# Around a lysine: a seminar walk across one binding site

Start with a lysine. It sits on a strand of our target, a positive charge at the edge of a patch otherwise rich in phenylalanine, tryptophan and leucine. A binder landing here has to cover greasy, aromatic ground and still live beside that charge.

The target is D-alanyl-D-alanine carboxypeptidase/D-alanyl-D-alanine-endopeptidase from unclassified Hyphomonas, perhaps one domain of it. Enzymes of this family act on peptidoglycan, the bacterial cell-wall polymer.

Target sequence: MTPGSIVRFLTWTASQPWGEAFRATLPVGGRTGSLARRFRGTPLEGRLFAKTGTVQGVNALSGFMLAASGETLVFSVIANDRPSEAASVVPVMDKLLLDIAAAN

The binder is a small three-helix protein of 81 residues.

Starting binder sequence: MKLLSPKELYNKIKEILKEEDDDDKAIEKLMKLIMKQGEKAGAIPPEKYAPNEDVRFILDFIRSAIKDFILPLLRKKKENN

Modelled complex:
Amino acid sequence: MTPGSIVRFLTWTASQPWGEAFRATLPVGGRTGSLARRFRGTPLEGRLFAKTGTVQGVNALSGFMLAASGETLVFSVIANDRPSEAASVVPVMDKLLLDIAAAN
Amino acid sequence: MKLLSPKELYNKIKEILKEEDDDDKAIEKLMKLIMKQGEKAGAIPPEKYAPNEDVRFILDFIRSAIKDFILPLLRKKKENN
């Protein structure tokens, strides 16, 4: 439920006339805020706009990334210390986002 | 309040900022406006199901956007920019 709700919200903001302004407020990968040191020196440096937070007690990263195609992708991922069958820890989450960006 | 078109929502935001000089009060009014519009659009879970961790996370997104960008941009644009 939680990632789907966040993705739906972010998609809605992108359709609004203030959507670019909203995206511009977010920490930028490798550049600003809580993401200043993350994605630095990677293809997502300057191309990922996201907010860190807590969803259901675990770390999350949600926002937008600019694909190589020029397409804007909306994402919400959850980092779990002890994943059962899906998500891994934060470094693996960041690698997943980089792989998705490269494939698009 | 009815679901507003994107243009109507933007105009309502500007109207609130014109009428409300207190930043804290303006943030509150804009929070209510954006949350209600998102709820009517089906993009935000209904507030009446609070407290909900997902709704709180969305609120934090909106609050940050209003406080860090919308207010500075539109008040600055309104005044001299």
């Amino acid at each position: 439920m939680t990632p789907g709700s966040i993705v739906r919200f972010l998609t809605w903001t992108a359709s609004q006339p203030w959507g670019e302004a909203f995206r511009a407020t977010l920490p930028v990968g490798g550049r600003t805020g809580s993401l200043a040191r993350r994605f630095r020196g990677t293809p997502l440096e300057g191309r990922l706009f996201a907010k860190t937070g807590t969803v259901q007690g675990v770390n999350a990263l949600s926002g937008f990334m600019l694909a190589a195609s020029g397409e804007t992708l909306v994402f919400s991922v959850i980092a779990n210390d002890r994943p059962s069958e899906a998500a891994s820890v934060v470094p693996v989450m960041d690698k997943l986002l980089l792989d998705i960006a490269a494939a698009n | 309040m009815k679901l507003l078109s994107p243009k109507e929502l933007y105009n309502k935001i500007k109207e609130i900022l014109k009428e409300e000089d207190d930043d804290d009060k303006a943030i509150e009014k804009l929070m209510k406006l954006i949350m209600k519009q998102g709820e009517k659009a089906g993009a935000i879970p209904p507030e009446k199901y609070a407290p909900n961790e997902d709704v709180r996370f969305i609120l934090d997104f909106i609050r940050s956007a209003i406080k860090d960008f919308i207010l500075p941009l539109l008040r600055k644009k309104k005044e001299n920019n």

The structures and the effects on binding are all computed: plausible guesses from a prediction model, with nothing measured.

The lysine is target Lys51. Near it lie target Phe9, Leu10 and Phe22, with target Trp12 and Trp18 further along. Binder helix 3 does most of the covering: Phe57, Phe61, Ile62 and Phe69 all rest on the target. Helix 1 reaches target Pro17 and Trp18, while the end of helix 2 and the loop after it meet target Trp12 and Phe9. This binder is our first reference, and each trial is judged against the reference of its moment.

## Trial 1: lysine 76 to glutamate

This swap sits near the end of binder helix 3, and it is predicted to leave binding about unchanged. Lys76 has no steady contact with the target, and Glu76 gains no reliably placed one. Reversing a charge probably matters little where the side chain has no partner. The reference stays as it is.

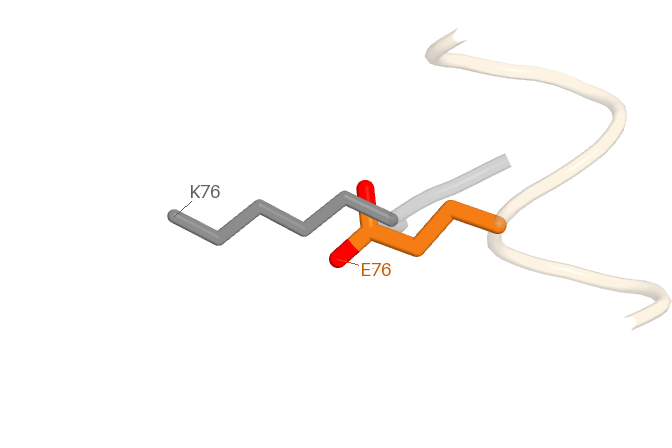
Close-up of lysine 76 to glutamate, old side chain gray and new one orange, with no target residue (blue) close enough to be drawn. Only one of the repeated predictions is pictured each time, with dashes for its possible hydrogen bonds; some don't hold up in repeat predictions, and the text doesn't count them.

## Trial 2: glutamate 53 to asparagine

At the start of helix 3, this swap comes out level with the reference in the prediction. The Glu53 side chain hydrogen-bonds to the backbone of target Gln56 and Gly57 and rests on Gln56. Asn53 only grazes target Val55, Gln56 and Gly57. The lost hydrogen bond seems to be worth little here, perhaps because it lies at a polar edge. The reference is kept.

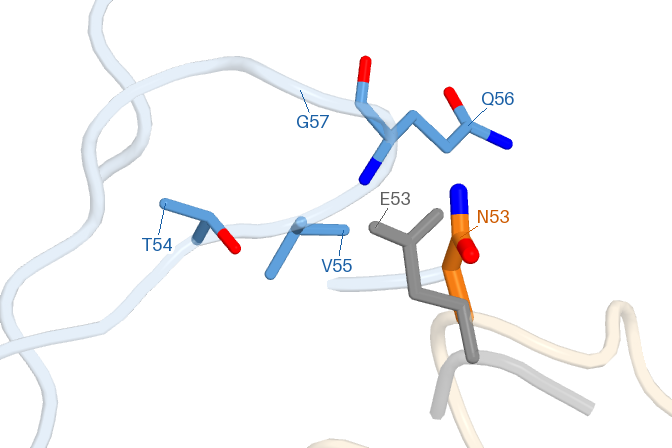
Close-up of glutamate 53 to asparagine, with target Thr54, Val55, Gln56 and Gly57 drawn.

## Trial 3: aspartate 54 to glutamate, with alanine 65 to methionine

Together, these two helix 3 swaps are predicted to improve binding, a plain gain. Asp54 sits against target Met1; the longer Glu54 reaches target Pro3 and hydrogen-bonds to target Ser5. Ala65 touches only target Phe22, whereas Met65 covers both Trp18 and Phe22 of the target. Binder Phe69 also picks up target Phe22. Longer side chains plausibly cover more of the site, but the pair arrives together, so neither swap can claim the credit. Both are carried forward in the new reference.

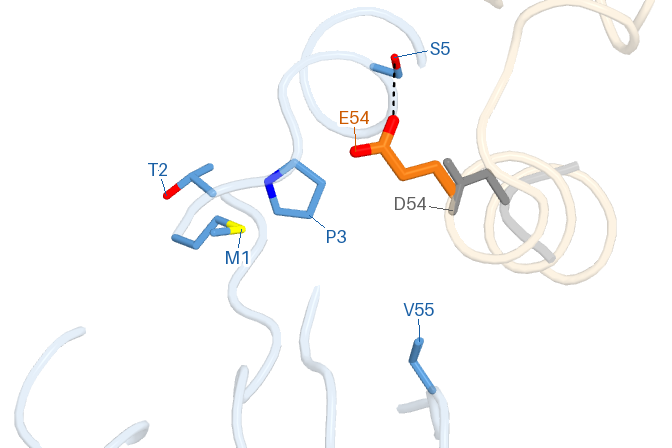
Close-up of aspartate 54 to glutamate, with target Met1, Thr2, Pro3, Ser5 and Val55 drawn.

## Trial 4: tyrosine 10 to aspartate, with glutamate 54 to aspartate

The first swap is on helix 1, the second on helix 3, and the pair is computed to be unfavorable. Tyr10 leans on target Trp18; Asp10 meets target Pro17 instead. Asp54 returns to target Met1, giving up Pro3 and the hydrogen bond to Ser5. The whole binder also settles differently: Met65 gains target Phe9 and Lys51, but Ala43 loses its backbone hydrogen bond with target Phe9. Two shorter acidic side chains may simply reach less, though the trial cannot separate them. The reference stands.

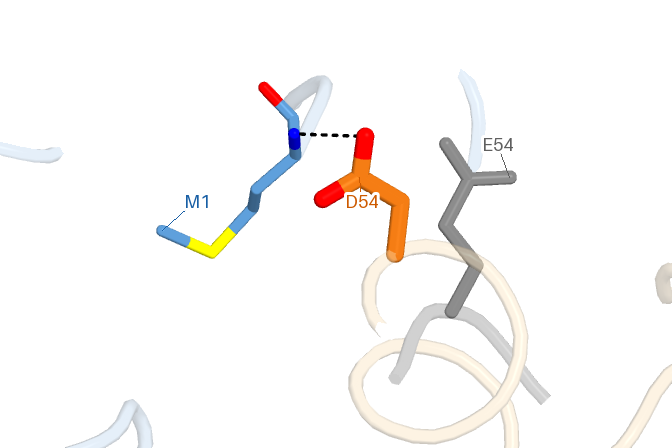
Close-up of glutamate 54 to aspartate, the old binder laid onto the new pose, with target Met1 drawn.

## Trial 5: alanine 41 to serine, with glutamate 54 to aspartate

This pair, at the end of helix 2 and on helix 3, underperforms in silico. In the reference, Ala41 just grazes target Trp12, while Glu54 holds target Pro3 and Ser5. The variant's placement is too uncertain to say what Ser41 and Asp54 touch. Shortening residue 54 again accompanies a loss, but a second swap again comes with it, so the cause stays open. Neither swap is kept.

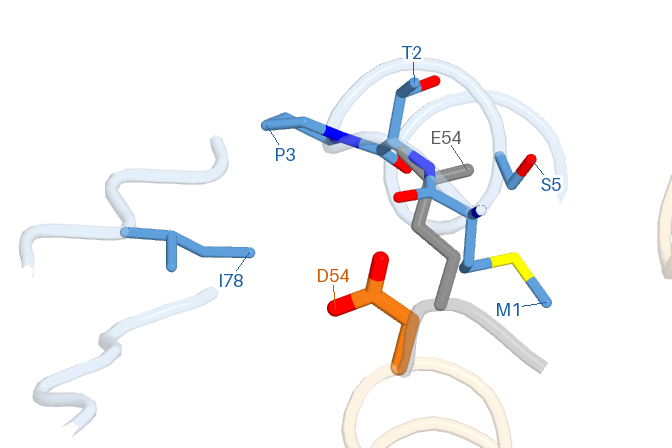
Close-up of glutamate 54 to aspartate, with target Met1, Thr2, Pro3, Ser5 and Ile78 drawn.

## Trial 6: isoleucine 44 to valine, with aspartate 60 to glutamate

One swap is in the loop before helix 3, the other on helix 3, and together they are expected to reduce affinity. Ile44 rests on target Phe9; Asp60 barely meets target Lys51. No reliable placement emerges for the variant, so its new contacts cannot be read. Valine's smaller side chain may cover Phe9 less well, but the glutamate could equally be involved. The reference is unchanged.

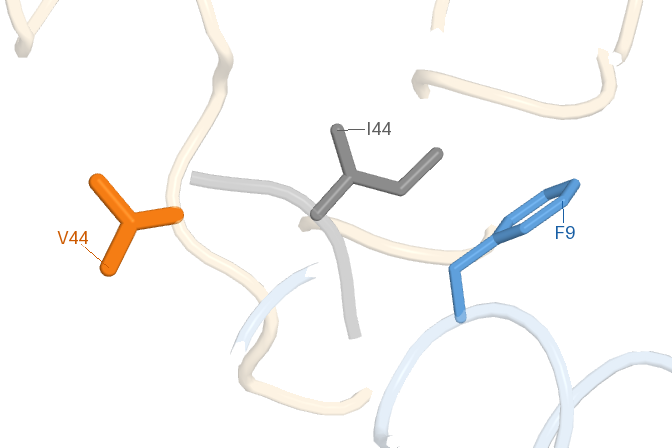
Close-up of isoleucine 44 to valine, the variant laid onto the earlier design's pose, with target Phe9 drawn.

## Trial 7: phenylalanine 61 to isoleucine

In the middle of helix 3, this swap is predicted to make no real difference. Phe61 spreads over target Phe9, Leu10, Phe22, Leu26, Lys51 and Ser62. Ile61 keeps only Phe9 and Lys51. That is a lot of lost contact for so little effect, and the contacts do not explain it. Phe61 remains in the reference.

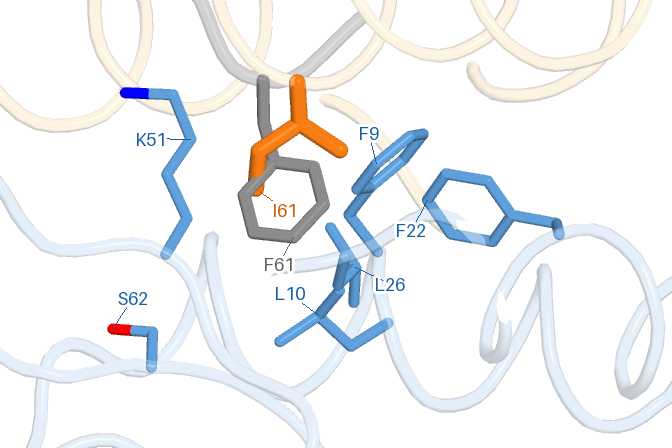
Close-up of phenylalanine 61 to isoleucine, with target Phe9, Leu10, Phe22, Leu26, Lys51 and Ser62 drawn.

## Trial 8: proline 6 to glutamate, with serine 64 to aspartate

Here helix 1 and helix 3 change together, and the prediction puts the variant about level with the reference. Pro6 touches target Gln16 and Pro17; Glu6 keeps Pro17. Ser64 only brushes target Lys51, while Asp64 forms a salt bridge with it. Elsewhere, Leu9 lets go of target Trp12, Phe69 lets go of target Trp18, and Ala43 loses its backbone hydrogen bond with target Phe9. The new charge pairing may be offset by those losses. Neither swap is adopted.

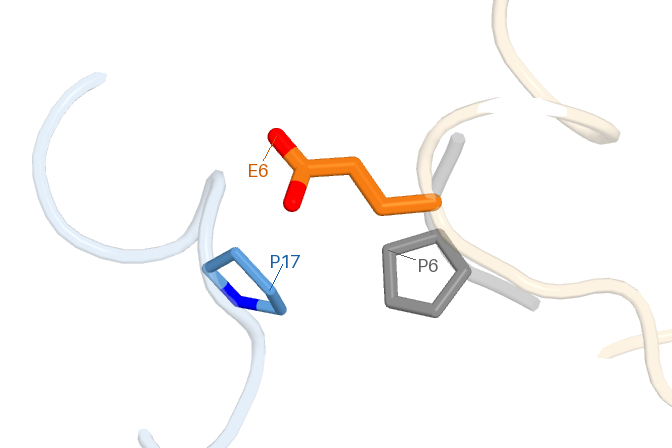
Close-up of proline 6 to glutamate, the old binder laid onto the new pose, with target Pro17 drawn.

## Trial 9: glutamate 54 to asparagine

Tested alone on helix 3, this swap is predicted to impair binding. Glu54 rests on target Pro3 and hydrogen-bonds to target Ser5; Asn54 finds no steady partner. The binder shifts as well. Phe57 gains target Val58 and Ile78, but Pro6 leaves target Pro17 and Ala43 loses its backbone hydrogen bond with target Phe9. Asparagine is shorter than glutamate, which may be why it does not hold on here. Glu54 stays.

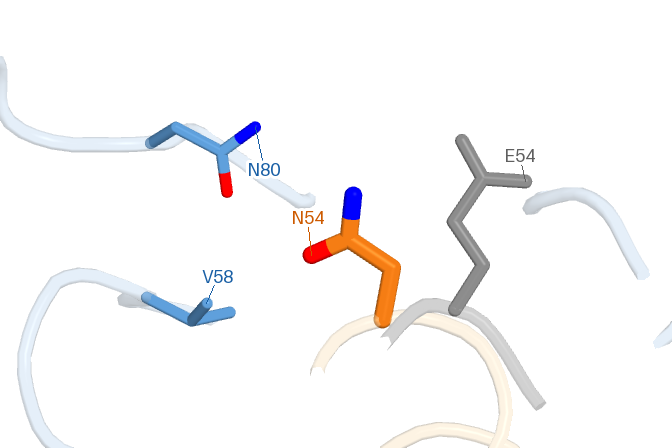
Close-up of glutamate 54 to asparagine, the old binder laid onto the new pose, with target Val58 and Asn80 drawn.

## Trial 10: isoleucine 58 to valine

A single small trim on helix 3, and it comes out behind in the prediction. Ile58 lies against target Ser5, Ile6 and Phe9. With Val58, the model settles on no dependable placement, so there are no new contacts to compare. Valine has one carbon fewer, and that lost greasy surface may be what this spot misses. The reference keeps Ile58.

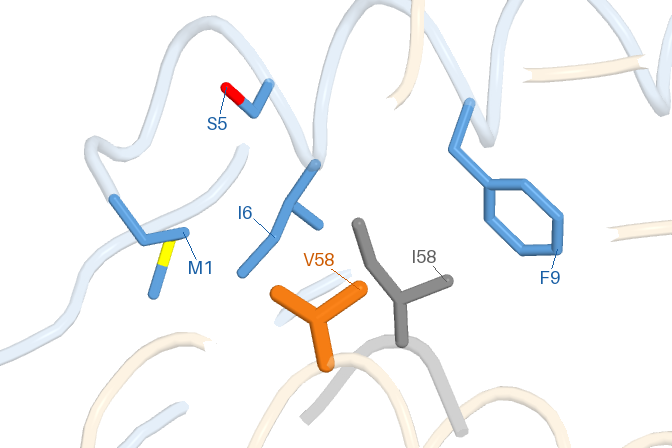
Close-up of isoleucine 58 to valine, with target Met1, Ser5, Ile6 and Phe9 drawn.

## Trial 11: glutamate 53 to aspartate, with phenylalanine 61 to leucine

Both swaps are on helix 3, and binding is expected to stay about the same. Glu53 rests on target Val55 and Gln56; Asp53 stays on Val55 and its side chain hydrogen-bonds to the backbone of Gln56 and Gly57. Leu61 holds target Phe9, Leu10 and Lys51 but gives up Phe22, Leu26 and Ser62. The gained hydrogen bond may balance the smaller greasy side chain, though the two effects cannot be separated. Nothing is carried forward.

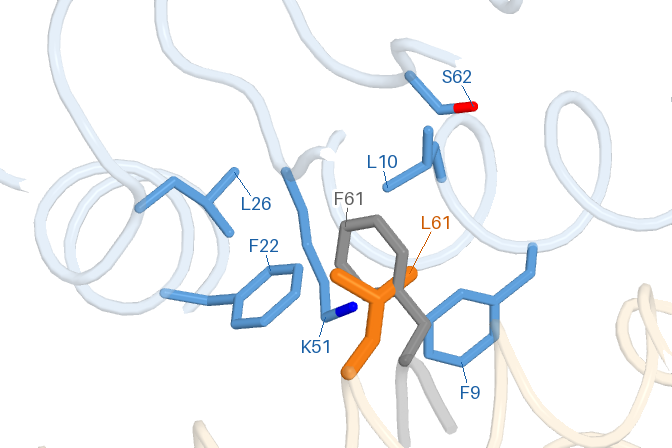
Close-up of phenylalanine 61 to leucine, with target Phe9, Leu10, Phe22, Leu26, Lys51 and Ser62 drawn.

## Trial 12: isoleucine 62 to tryptophan

This helix 3 swap is computed to be strongly unfavorable. Ile62 rests on target Phe9. Trp62 could in principle stack on that ring, yet the variant has no trustworthy placement. The likeliest reading is size: tryptophan may be too bulky for the space isoleucine fills. The reference stays put.

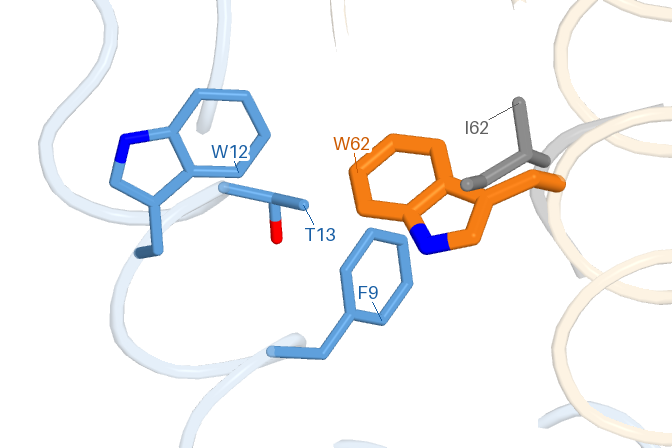
Close-up of isoleucine 62 to tryptophan, the variant laid onto the earlier design's pose, with target Phe9, Trp12 and Thr13 drawn.

## Trial 13: alanine 43 to proline, with phenylalanine 69 to leucine

The loop and helix 3 change together, and the pair falls far behind in the prediction. Ala43 shares a backbone hydrogen bond with target Phe9 and touches target Trp12; Phe69 covers target Trp18, Ala21, Phe22 and Thr25. The variant's position is too uncertain to read. Proline has no backbone N-H to offer, so the hydrogen bond at 43 may suffer, but the loss of the aromatic ring at 69 could matter as much. Both swaps are set aside.

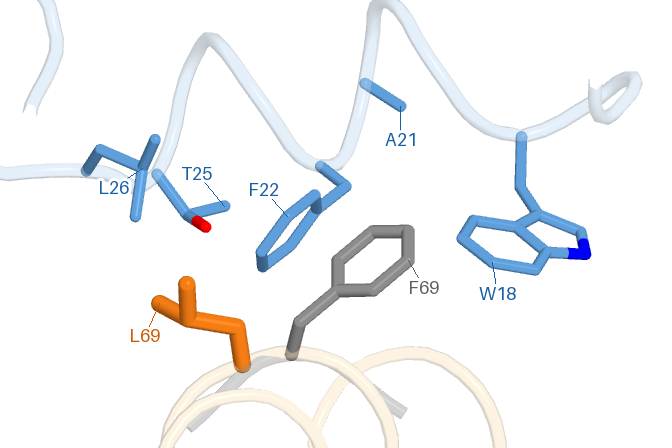
Close-up of phenylalanine 69 to leucine, the variant laid onto the earlier design's pose, with target Trp18, Ala21, Phe22, Thr25 and Leu26 drawn.

## Trial 14: proline 72 to tyrosine

Near the end of helix 3, this one swap is predicted to improve binding by a large margin. Pro72 has no steady contact; Tyr72 rests on target Thr25. The binder resettles too: Tyr10 gains target Pro17, Ile13 gains target Trp18, and Phe57 gains target Val58, while Glu54 leaves Pro3 and Ser5. Tyrosine's large ring plausibly adds useful surface, though one new threonine contact hardly accounts for so big a step. Tyr72 joins the new reference, alongside Glu54 and Met65.

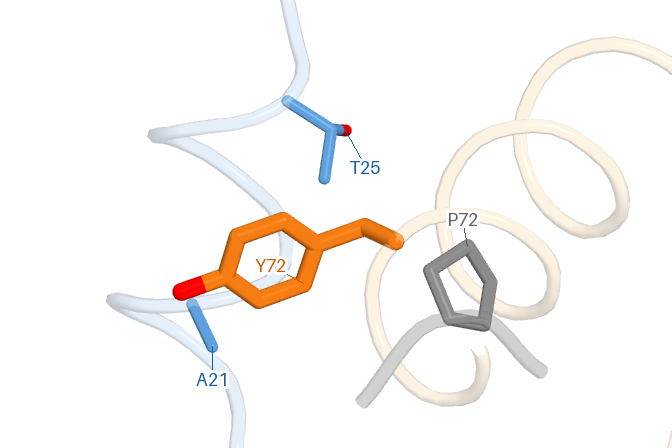
Close-up of proline 72 to tyrosine, with target Ala21 and Thr25 drawn.

## Trial 15: glutamate 54 to aspartate

On this reference, the helix 3 swap is predicted to leave binding much as it was. Glu54 now rests on target Met1 and Thr2 and hydrogen-bonds to Thr2. Asp54 stays on Met1, with its side chain hydrogen-bonded to that residue's backbone. Either acid finds a polar partner, which may be why the shorter one costs little here. Glu54 is retained.

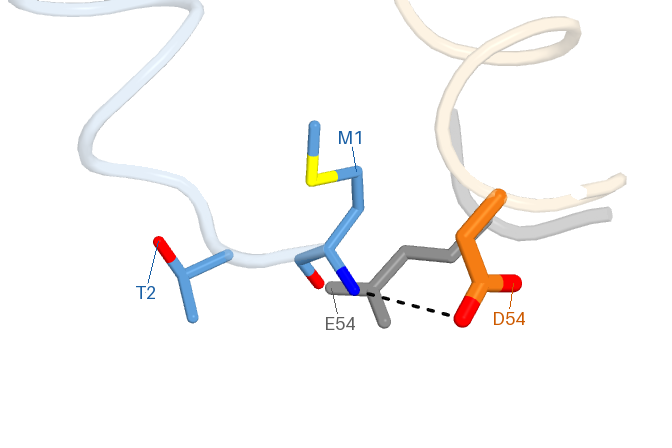
Close-up of glutamate 54 to aspartate, with target Met1 and Thr2 drawn.

## Trial 16: alanine 41 to serine

At the end of helix 2, this swap neither gains nor loses ground in silico. Ala41 touches target Trp12, and Ser41 hydrogen-bonds to it. Phe57 lets go of target Val58. Both side chains are small, so either probably fits beside the tryptophan. Ala41 stays in the reference.

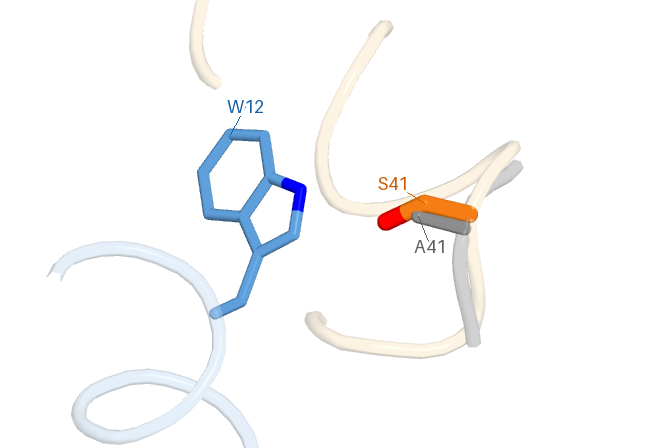
Close-up of alanine 41 to serine, with target Trp12 drawn.

## Trial 17: methionine 65 to alanine

Reversing one of the earlier helix 3 swaps is expected to leave affinity about the same. Met65 covers target Phe9, Leu10, Phe22 and Lys51; Ala65 keeps only Phe22. Phe61 also leaves target Thr52 and Gly53. The contacts shrink without a matching penalty, and they do not say why. Met65 remains.

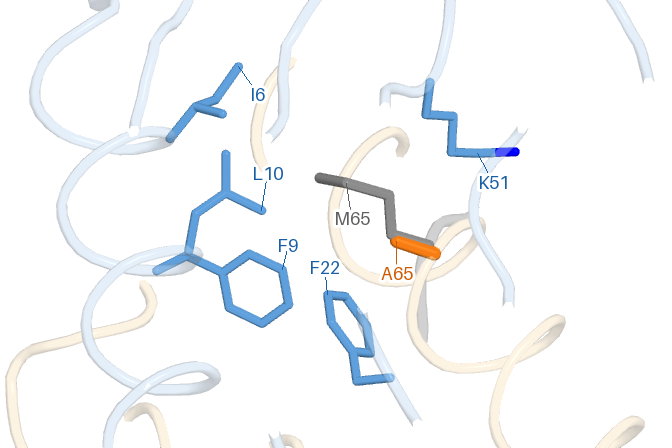
Close-up of methionine 65 to alanine, with target Ile6, Phe9, Leu10, Phe22 and Lys51 drawn.

## Trial 18: phenylalanine 57 to leucine, with methionine 65 to phenylalanine

Two greasy helix 3 positions change, and the prediction sees no clear difference. Phe57 covers target Val55, Val58 and Ala60, while Leu57 barely reaches Val55. Phe65 keeps all of methionine's contacts and adds target Leu26 and Ser62. The larger ring at 65 may make up for the smaller side chain at 57. The reference holds.

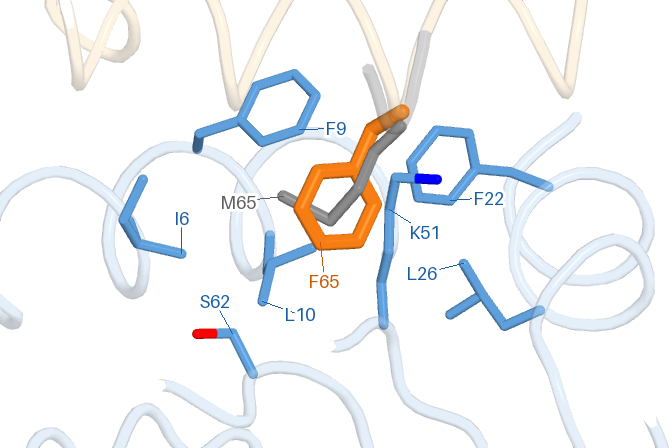
Close-up of methionine 65 to phenylalanine, with target Ile6, Phe9, Leu10, Phe22, Leu26, Lys51 and Ser62 drawn.

## Trial 19: tyrosine 10 to aspartate

Alone on helix 1, this swap is computed to be neutral. Tyr10 and Asp10 both touch target Pro17 and Trp18. With the same neighbors kept, the lost ring seems to matter little. Tyr10 stays.

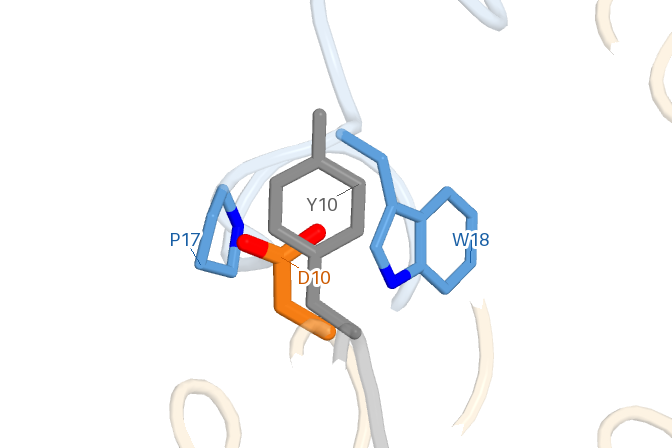
Close-up of tyrosine 10 to aspartate, with target Pro17 and Trp18 drawn.

## The design that comes out on top

The overall best is the reference set in trial 14. It differs from the start by Glu54, Met65 and Tyr72, and is predicted to bind far better than the starting design.

Final binder sequence: MKLLSPKELYNKIKEILKEEDDDDKAIEKLMKLIMKQGEKAGAIPPEKYAPNEEVRFILDFIRSMIKDFILYLLRKKKENN

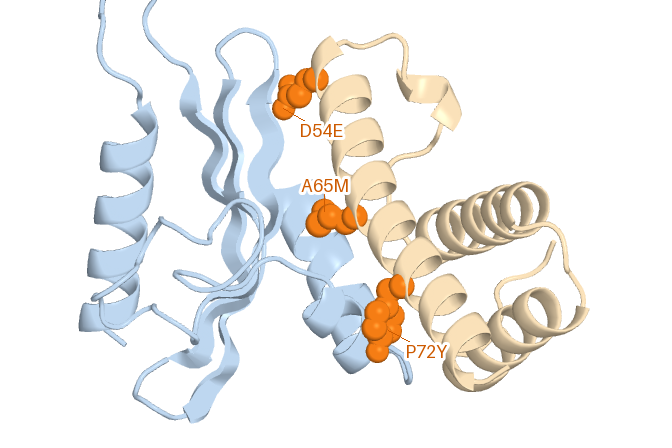
The whole final complex, target pale blue and binder pale orange, with the side chains that differ from the start as orange spheres.

## What this target wants from a binder

The predictions favor a greasy helix 3 laid across target Phe9, Phe22 and the strand around Lys51. Isoleucine is the side chain to keep at 58 and 62: a slightly smaller one at 58 and a much larger one at 62 both come out behind. Positions 61 and 65 are more forgiving. Several greasy side chains serve at each, and alanine does at 65 in the final setting.

Tyrosine at 72, against target Thr25, brings the largest predicted gain. Proline is the only alternative seen there, so whether the ring or the loss of proline matters more is unknown.

At 54, glutamate is the safe choice near the target's first residues. Asparagine does worse; aspartate trails in two paired trials but holds level alone in the final setting. At 53, the side chain appears free to vary.

Around target Trp12 and Phe9, small residues suit 41, and keeping Ala43, Ile44 and Phe69 is prudent, though the losses there come only from paired swaps. On helix 1, position 10 accepts tyrosine or aspartate beside Pro17 and Trp18.

As for Lys51, the final model gives it a hydrogen bond from binder Ser64 and a salt bridge from binder Asp68. An acid at 64 also pairs with it, without a clear predicted benefit in the one trial that includes it. The predictions favor covering the greasy ground first, and adding charge only where it costs no contact elsewhere.